Binder substitutions against a head-tail adaptor protein

The target is a head-tail adaptor protein from Eubacteriales: MSSWEADLFALTYEDRMSVKRHVEKTDEETGISNFNESIPVLDNIPCALSQKNEPTIGGDFPSIISTHRIFARPENDIKAGDLISVKRFSRVYEFVASEPFYYVSHVEIPVEKKERL

The starting minibinder is: DDEDEEEREFVQKLIALLKRFLEEDESEWVLEHVLRAARKLVPKVKDSEDLLAELDEMEEAMRRRRQ

Modelled complex:
Amino acid sequence: MSSWEADLFALTYEDRMSVKRHVEKTDEETGISNFNESIPVLDNIPCALSQKNEPTIGGDFPSIISTHRIFARPENDIKAGDLISVKRFSRVYEFVASEPFYYVSHVEIPVEKKERL
Amino acid sequence: DDEDEEEREFVQKLIALLKRFLEEDESEWVLEHVLRAARKLVPKVKDSEDLLAELDEMEEAMRRRRQ
Repeated sequence: MSSWEADLFALTYEDRMSVKRHVEKTDEETGISNFNESIPVLDNIPCALSQKNEPTIGGDFPSIISTHRIFARPENDIKAGDLISVKRFSRVYEFVASEPFYYVSHVEIPVEKKERL
Repeated sequence: DDEDEEEREFVQKLIALLKRFLEEDESEWVLEHVLRAARKLVPKVKDSEDLLAELDEMEEAMRRRRQ
């Protein structure tokens, strides 16, 4: 069930996210499991990537730490550990999701930027 | 003309959304996102001084809440 707020908020989503989720695959011969495989669960979903830059506390020199969150429609099922690729124009950014927060108007996904590949 | 009126209406809706979010104590992340989205559109709207004034007022309200 969507709200007018979710519909309106979604009109500001200029980015696109694609989400993959790790799955357990067990070798029946050995009984050994691994979580190296991932499957796509969402493709090209409207979203907004938000960044905040905050000064650090302490140390000899001031510095800036960047934190990121993603907004998307609340119907999108996101889980902690999901791999999220965000496309903004011609650039692609890679993240790992933390536990999302669900609101009537959106889902707010704290994400951590992956190292450059 | 039609495009200008549609853009103005969209900005007005974003301002209404921002006011509701501020009243409902939504996160700073959400408030800043909506404010930024509205400010991006204002240059596309003719005679938008009233919209800019509302956005400035909303930004001040957001600042006061932080203090």

All structures and binding outcomes here are computed, not measured.

1. What does F21Y+E26H+E32N do to the starting design, the first parent? Binder F21 rests on target S105, E26 grazes Y103 and H106, and E32 forms a salt bridge with K52. By the model, binding is about as likely, so the parent stays. Y21 meets target F9 and hydrogen-bonds to S105, and H26 lies against Y103, but the bridge is gone. Gains and losses may cancel.

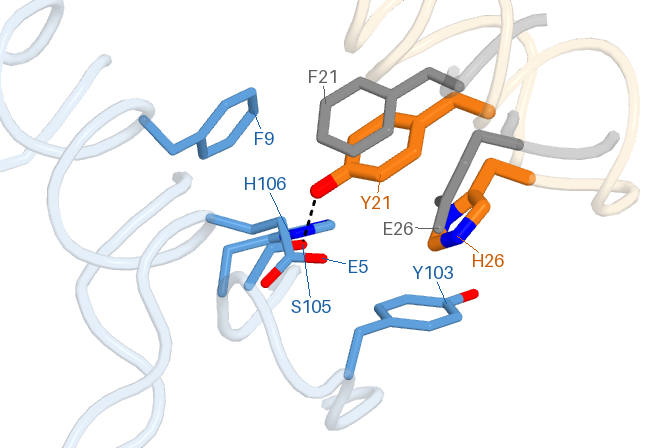
F21Y and E26H near target F9, Y103 and S105, with old side chains gray, new ones orange and target residues blue. Here and below, any dashes link polar atoms that lie close in one sampled model; some don't hold up in repeat predictions, and the text doesn't count them.

2. How does L17I+F21Q+W29E fare? Binder L17 touches target W4, E5, L8 and F9, F21 touches S105, and W29 spreads over S50 to K52, T67 to R69, and F71. The model finds this variant less likely to bind. It cannot place the binder reliably, so blame is hard to assign, though two aromatic contacts have become polar.

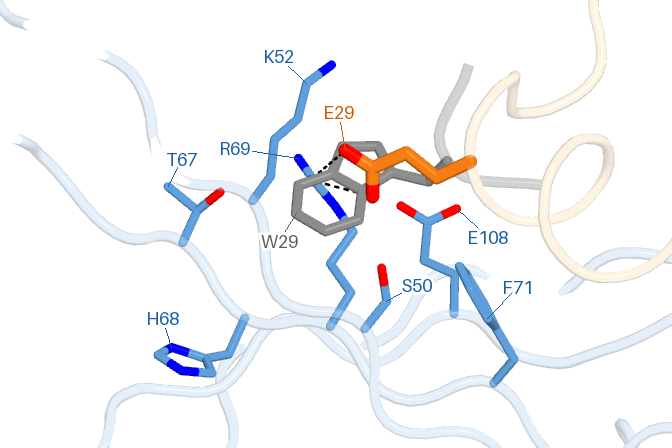
W29E with target K52, R69, F71 and E108.

3. What about W29D alone, on that same stretch of target strands? Predicted binding becomes less likely, and the pose is again uncertain. Although target K52 and R69 are positive, a short acid may be costly to bury here, with target E108 nearby.

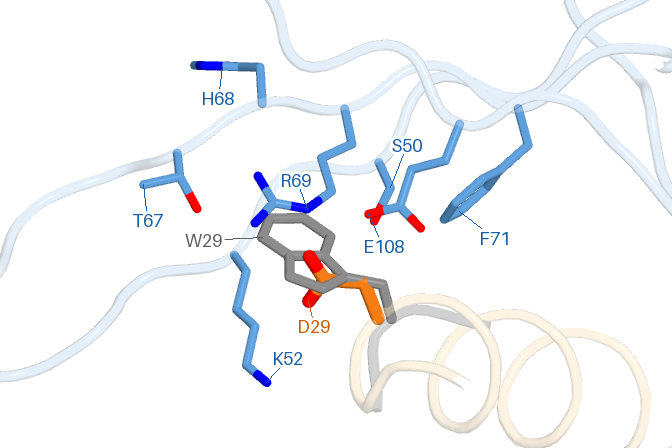
W29D with target K52, R69, F71 and E108.

4. And W29D+V30P, which also replaces a valine touching target F71 and H106? This too is less likely to bind than the parent, by the model, and has no dependable pose. Proline can disturb a helix, but W29D already suffices for a loss.

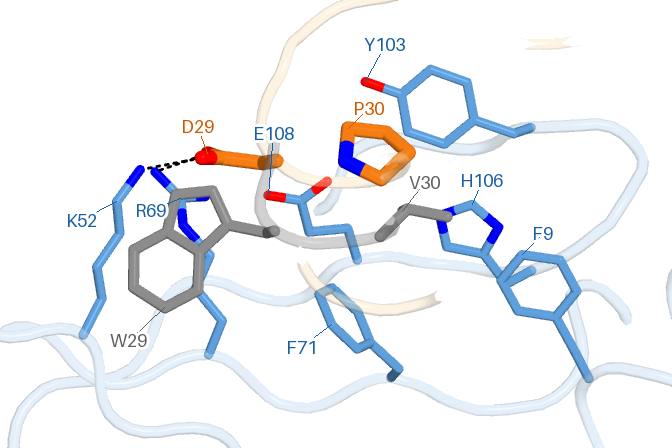
W29D and V30P with target R69, F71 and H106.

5. What follows from K13D, which reverses the charge of a binder residue lying against target L8? The modelled chance of binding hardly moves, and the parent is kept. D13 still touches L8, suggesting that this contact does not depend on charge.

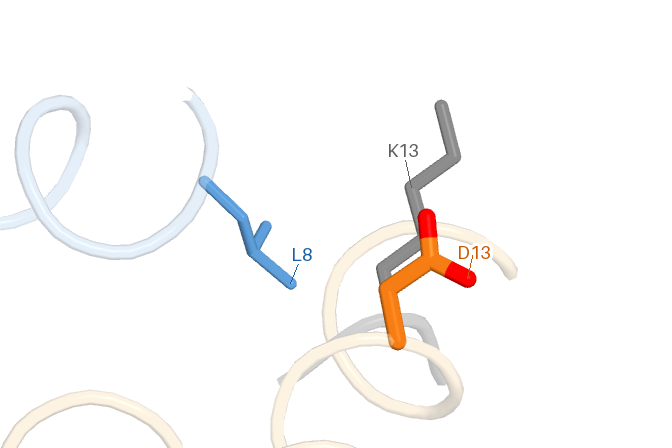
K13D beside target L8.

6. How does K13W+S27H+A37T compare? Binder K13 touches target L8, S27 brushes E108, and A37 sits against T12. The model rates it far less likely to bind and settles on no trustworthy pose. All three side chains grow, so crowding is plausible, but none can be singled out.

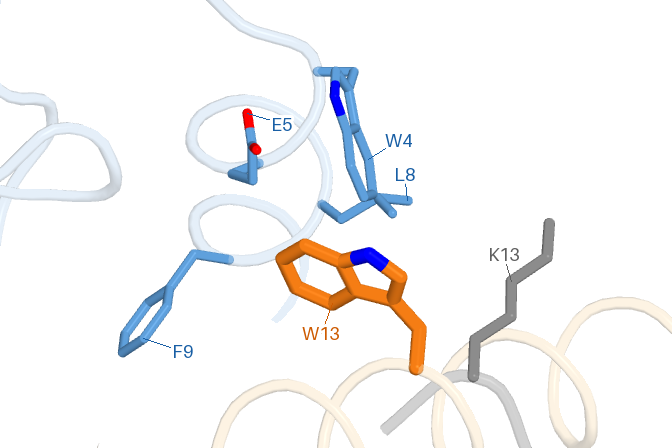
K13W with target W4, E5, L8 and F9.

7. What does A16V+E26H bring? Binder A16 has no lasting target contact, and loop residue E26 skims target Y103 and H106. By the model, this design is far more likely to bind, and it becomes the parent. V16 just reaches target W4, while H26 rests against Y103. Replacing an acid with a ring may suit that aromatic surface, but E26H also appeared in the neutral step 1, and neither substitution is tested alone.

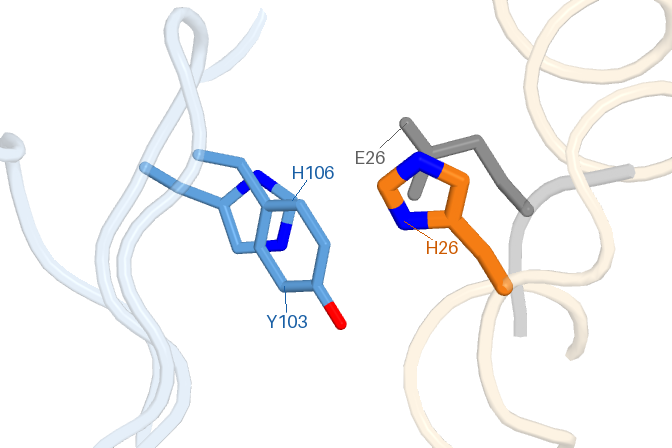
E26H with target Y103 and H106.

8. What happens with L17W+S27K+W29L? In this parent, L17 touches target E5, L8 and F9, S27 hydrogen-bonds to E108, and W29 contacts K52 and R69. Binding is far less likely in the prediction, which yields no reliable pose. Crowding at 17 or removal of the serine could be responsible, but the effects cannot be separated.

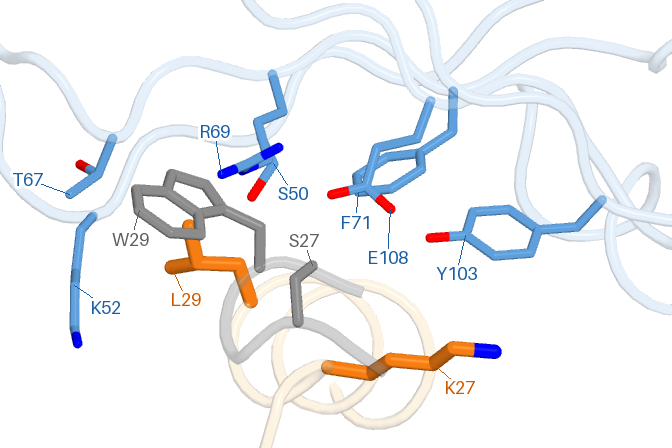
W29L and S27K with target K52, R69 and E108.

9. Where does F10Y+L14F+V34L lead? Binder F10 touches target L8 and L11, L14 touches L8, and V34 touches F9. The result is far less likely to bind, by the model. F14 reaches target T12 and L34 keeps F9, but Y10 loses L11, and binder K13 and L17 leave L8. The larger side chains may prevent a close fit against the target helix.

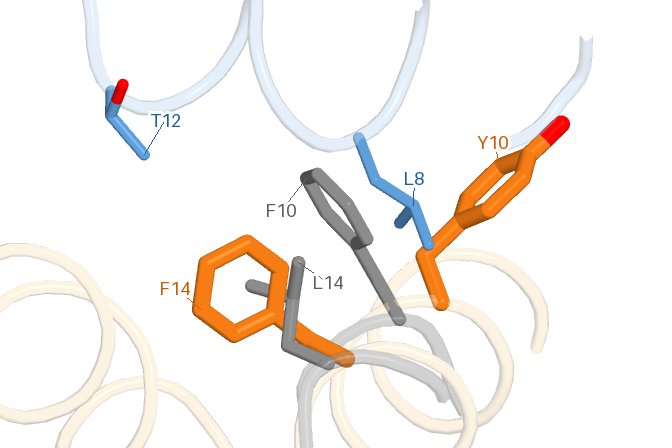
F10Y and L14F with target L8 and T12, the old binder overlaid on the new pose.

10. What is the effect of S27A, at the serine that hydrogen-bonds to target E108? The model makes binding far less likely. A27 has no stable target contact. Since only a hydroxyl is removed, its bond to the carboxylate probably matters a great deal.

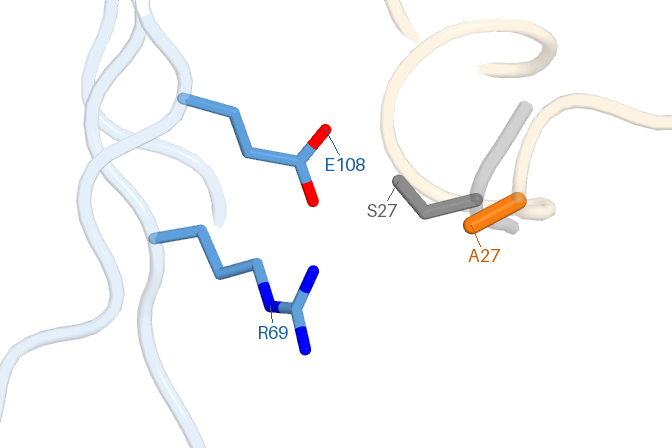
S27A with target R69 and E108.

11. How does S27Y do opposite the same E108? It is likewise predicted to be far less likely to bind. Y27 only brushes target Y103 and E108, and the hydrogen bond is lost. Tyrosine has a hydroxyl, but probably holds it too far from the backbone for this site.

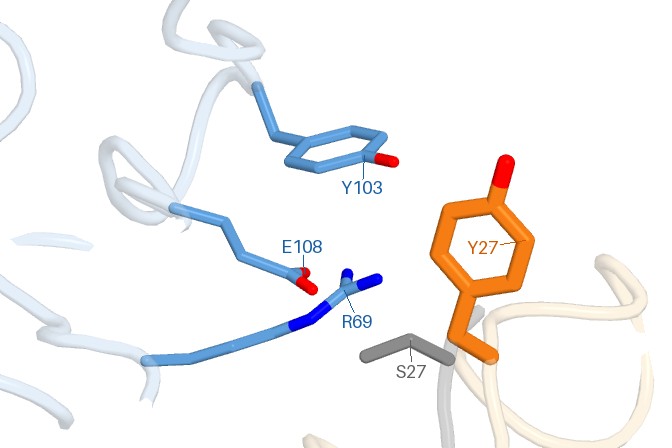
S27Y with target R69, Y103 and E108.

12. What comes of R20K, where the binder's arginine forms a salt bridge with target E5? The variant is more likely to bind, by the model, and is the new parent. K20 keeps the bridge and also lies against E5. Lysine's slimmer end may let it settle closer while supplying the same charge.

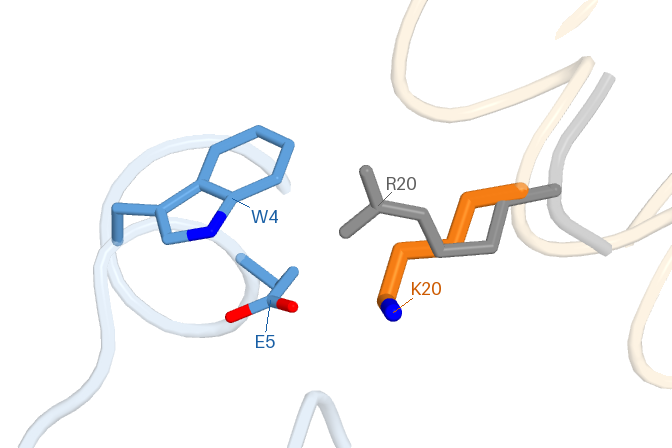
R20K with target W4 and E5.

13. What does V34L do by itself, against target F9? The prediction shifts to less likely to bind. L34 still touches F9, so the contacts do not explain the loss. The space may simply fit valine better, and this substitution may have contributed in step 9.

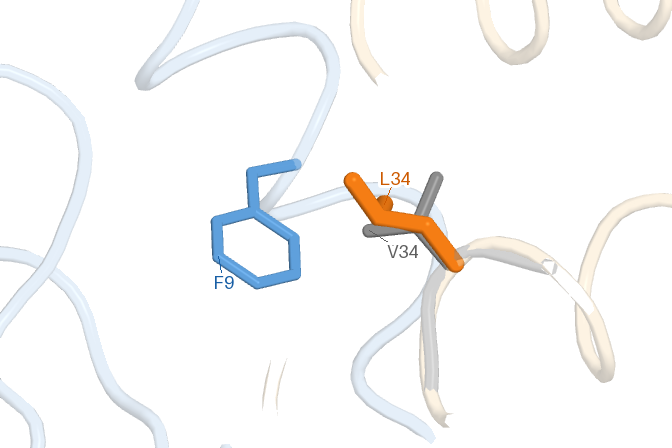
V34L beside target F9.

14. Does K13R, next to target L8, change anything? The model sees binding as about equally likely, and the parent stands. R13 keeps the L8 contact. Together with K13D, this suggests a tolerant position at the edge of the interface.

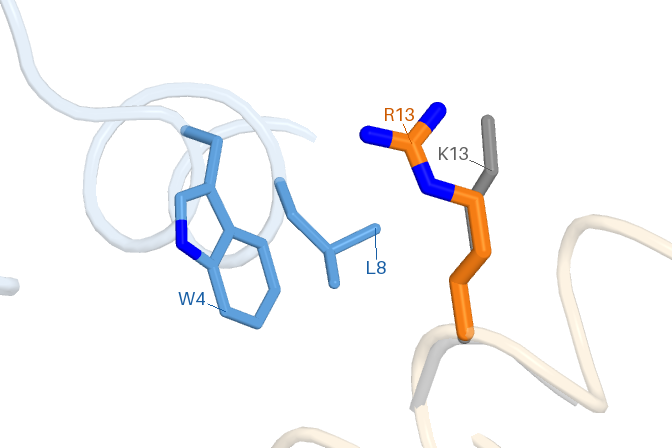
K13R with target W4 and L8.

15. How does K13G+V30T+L41A turn out? Binder K13 touches target L8, V30 touches F9, F71 and H106, and L41 has no regular target contact. This design is more likely to bind, by the model, and takes over as parent. G13 scarcely reaches L8, and A41 stays clear of the target. T30 gives up F9 and F71 but hydrogen-bonds to H106 and E108. A hydroxyl on a valine-sized side chain plausibly suits these polar partners, though the gain belongs to the three substitutions together.

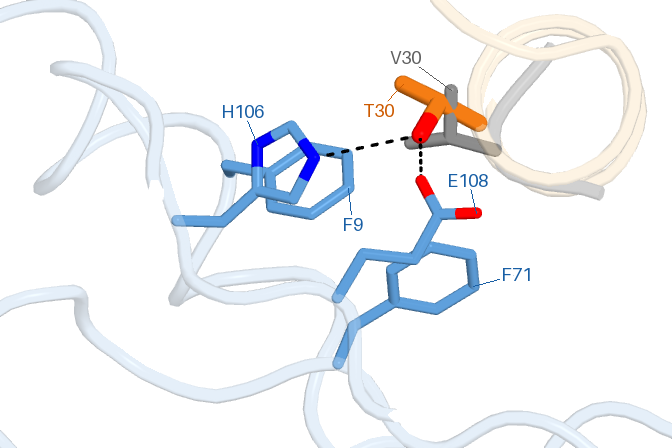
V30T with target F9, F71, H106 and E108.

16. What about P43R, at a position in the binder's second helix with no persistent target contact? Binding becomes far less likely, according to the model. R43 makes no such contact either, yet binder F10 loses target L8 and L11, and L17 loses E5. The effect seems indirect, perhaps through a change in how the helices sit.

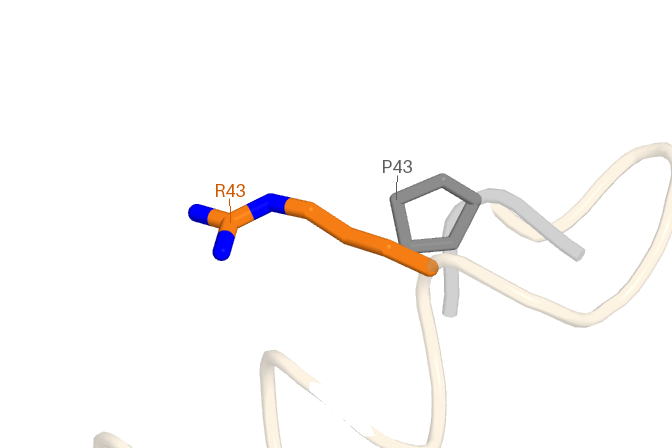
P43R, with the old binder overlaid on the new pose and no target residue near enough to draw.

17. What results from F10Y+L22F+W29A? Binder F10 touches target L8 and L11, L22 has no firm contact, and W29 covers S50 to K52 and T67 to R69. The predicted likelihood of binding is about the same, so the parent remains. Y10 keeps both leucines, F22 stays off the target, and A29 only skims R69, F71 and E108. The tryptophan's broad contact appears dispensable in this setting.

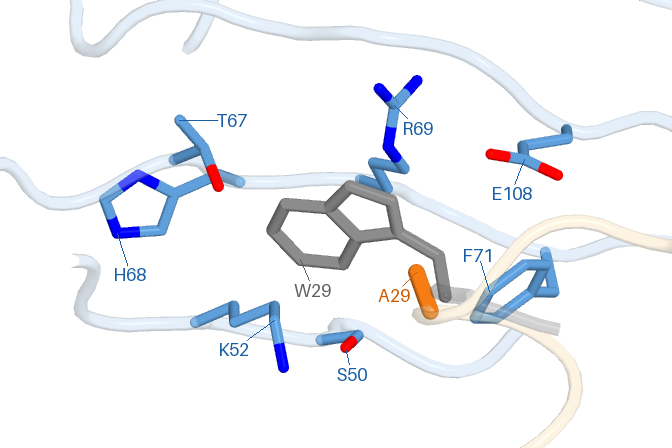
W29A with target K52, R69, F71 and E108.

18. And F10Y+W29A, replacing those same two contact residues without L22F? Again the model finds binding about as likely, and the parent is retained. Y10 and A29 sit as in step 17, and binder E28 gains a salt bridge with target K52. L22F evidently matters little. The loss with W29D may reflect the added acid more than the missing ring, although the parent differed then.

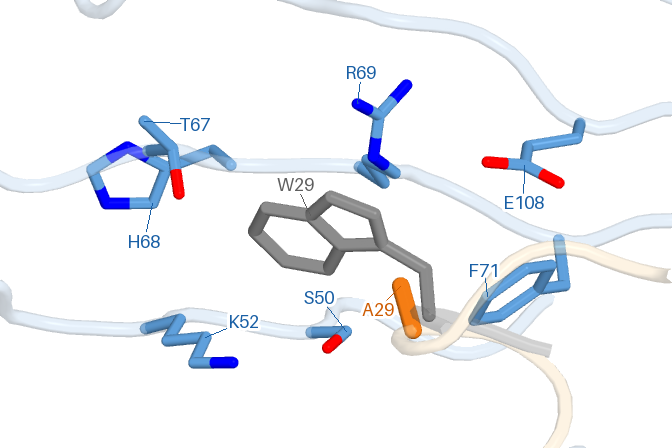
W29A with target S50, K52, T67 and R69.

19. What does K46D do, in a binder loop with no sustained target contact? By the model, the likelihood of binding is essentially unchanged, and the parent stays. D46 also makes no contact, which probably explains why reversing the charge matters so little.

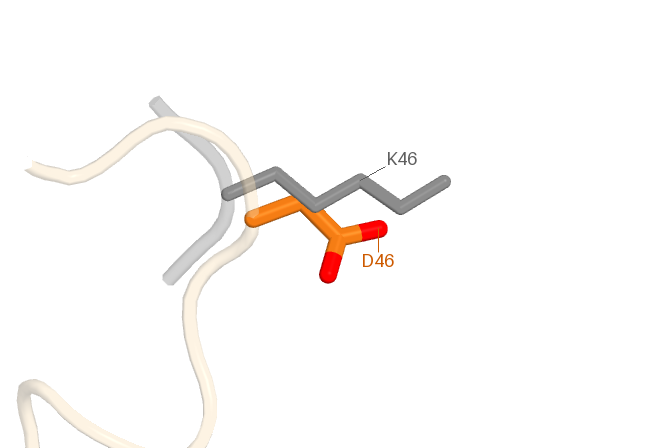
K46D, with no target residue near enough to draw.

The best design comes from step 15 and carries K13G+A16V+R20K+E26H+V30T+L41A. The model places it confidently and finds it far more likely to bind than the start.

Its sequence is: DDEDEEEREFVQGLIVLLKKFLEEDHSEWTLEHVLRAARKAVPKVKDSEDLLAELDEMEEAMRRRRQ

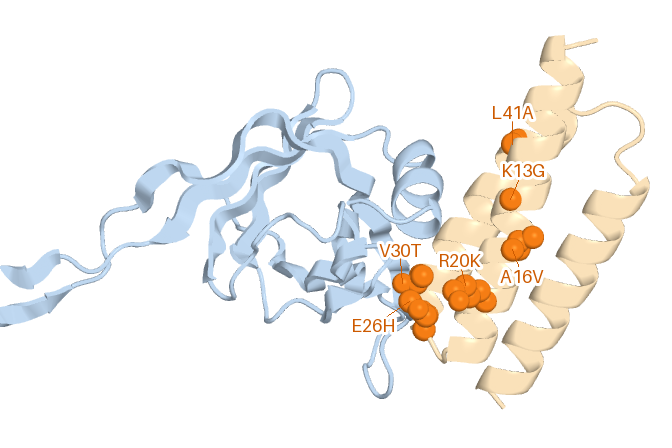
The final complex, with the target pale blue, the binder pale orange and side chains that differ from the start as orange spheres.

The predictions favor a close, mainly hydrophobic fit along the target helix bearing W4, L8, F9, L11 and T12, supplied by binder F10, L14, L17, F21, V34 and A37. Binder H33, never varied, hydrogen-bonds to T12 and touches F9 and F71. Salt bridges flank this patch: binder K20 with target E5, K40 with E14, and E32 with K52. Of these, only position 20 is tested alone, and lysine is preferred to arginine.

On the target's Y103, H106 and E108, the predictions favor small hydroxyl side chains and a neighboring ring. Serine at binder 27 has the clearest support, while T30 and H26 each arrived with other substitutions. Binder positions 13 and 46 tolerate either charge, and 29 accepts alanine alongside F10Y. The predictions argue against an acid at 29, replacing S27, leucine at 34, arginine in place of P43, and enlarging several side chains at once against the target helix.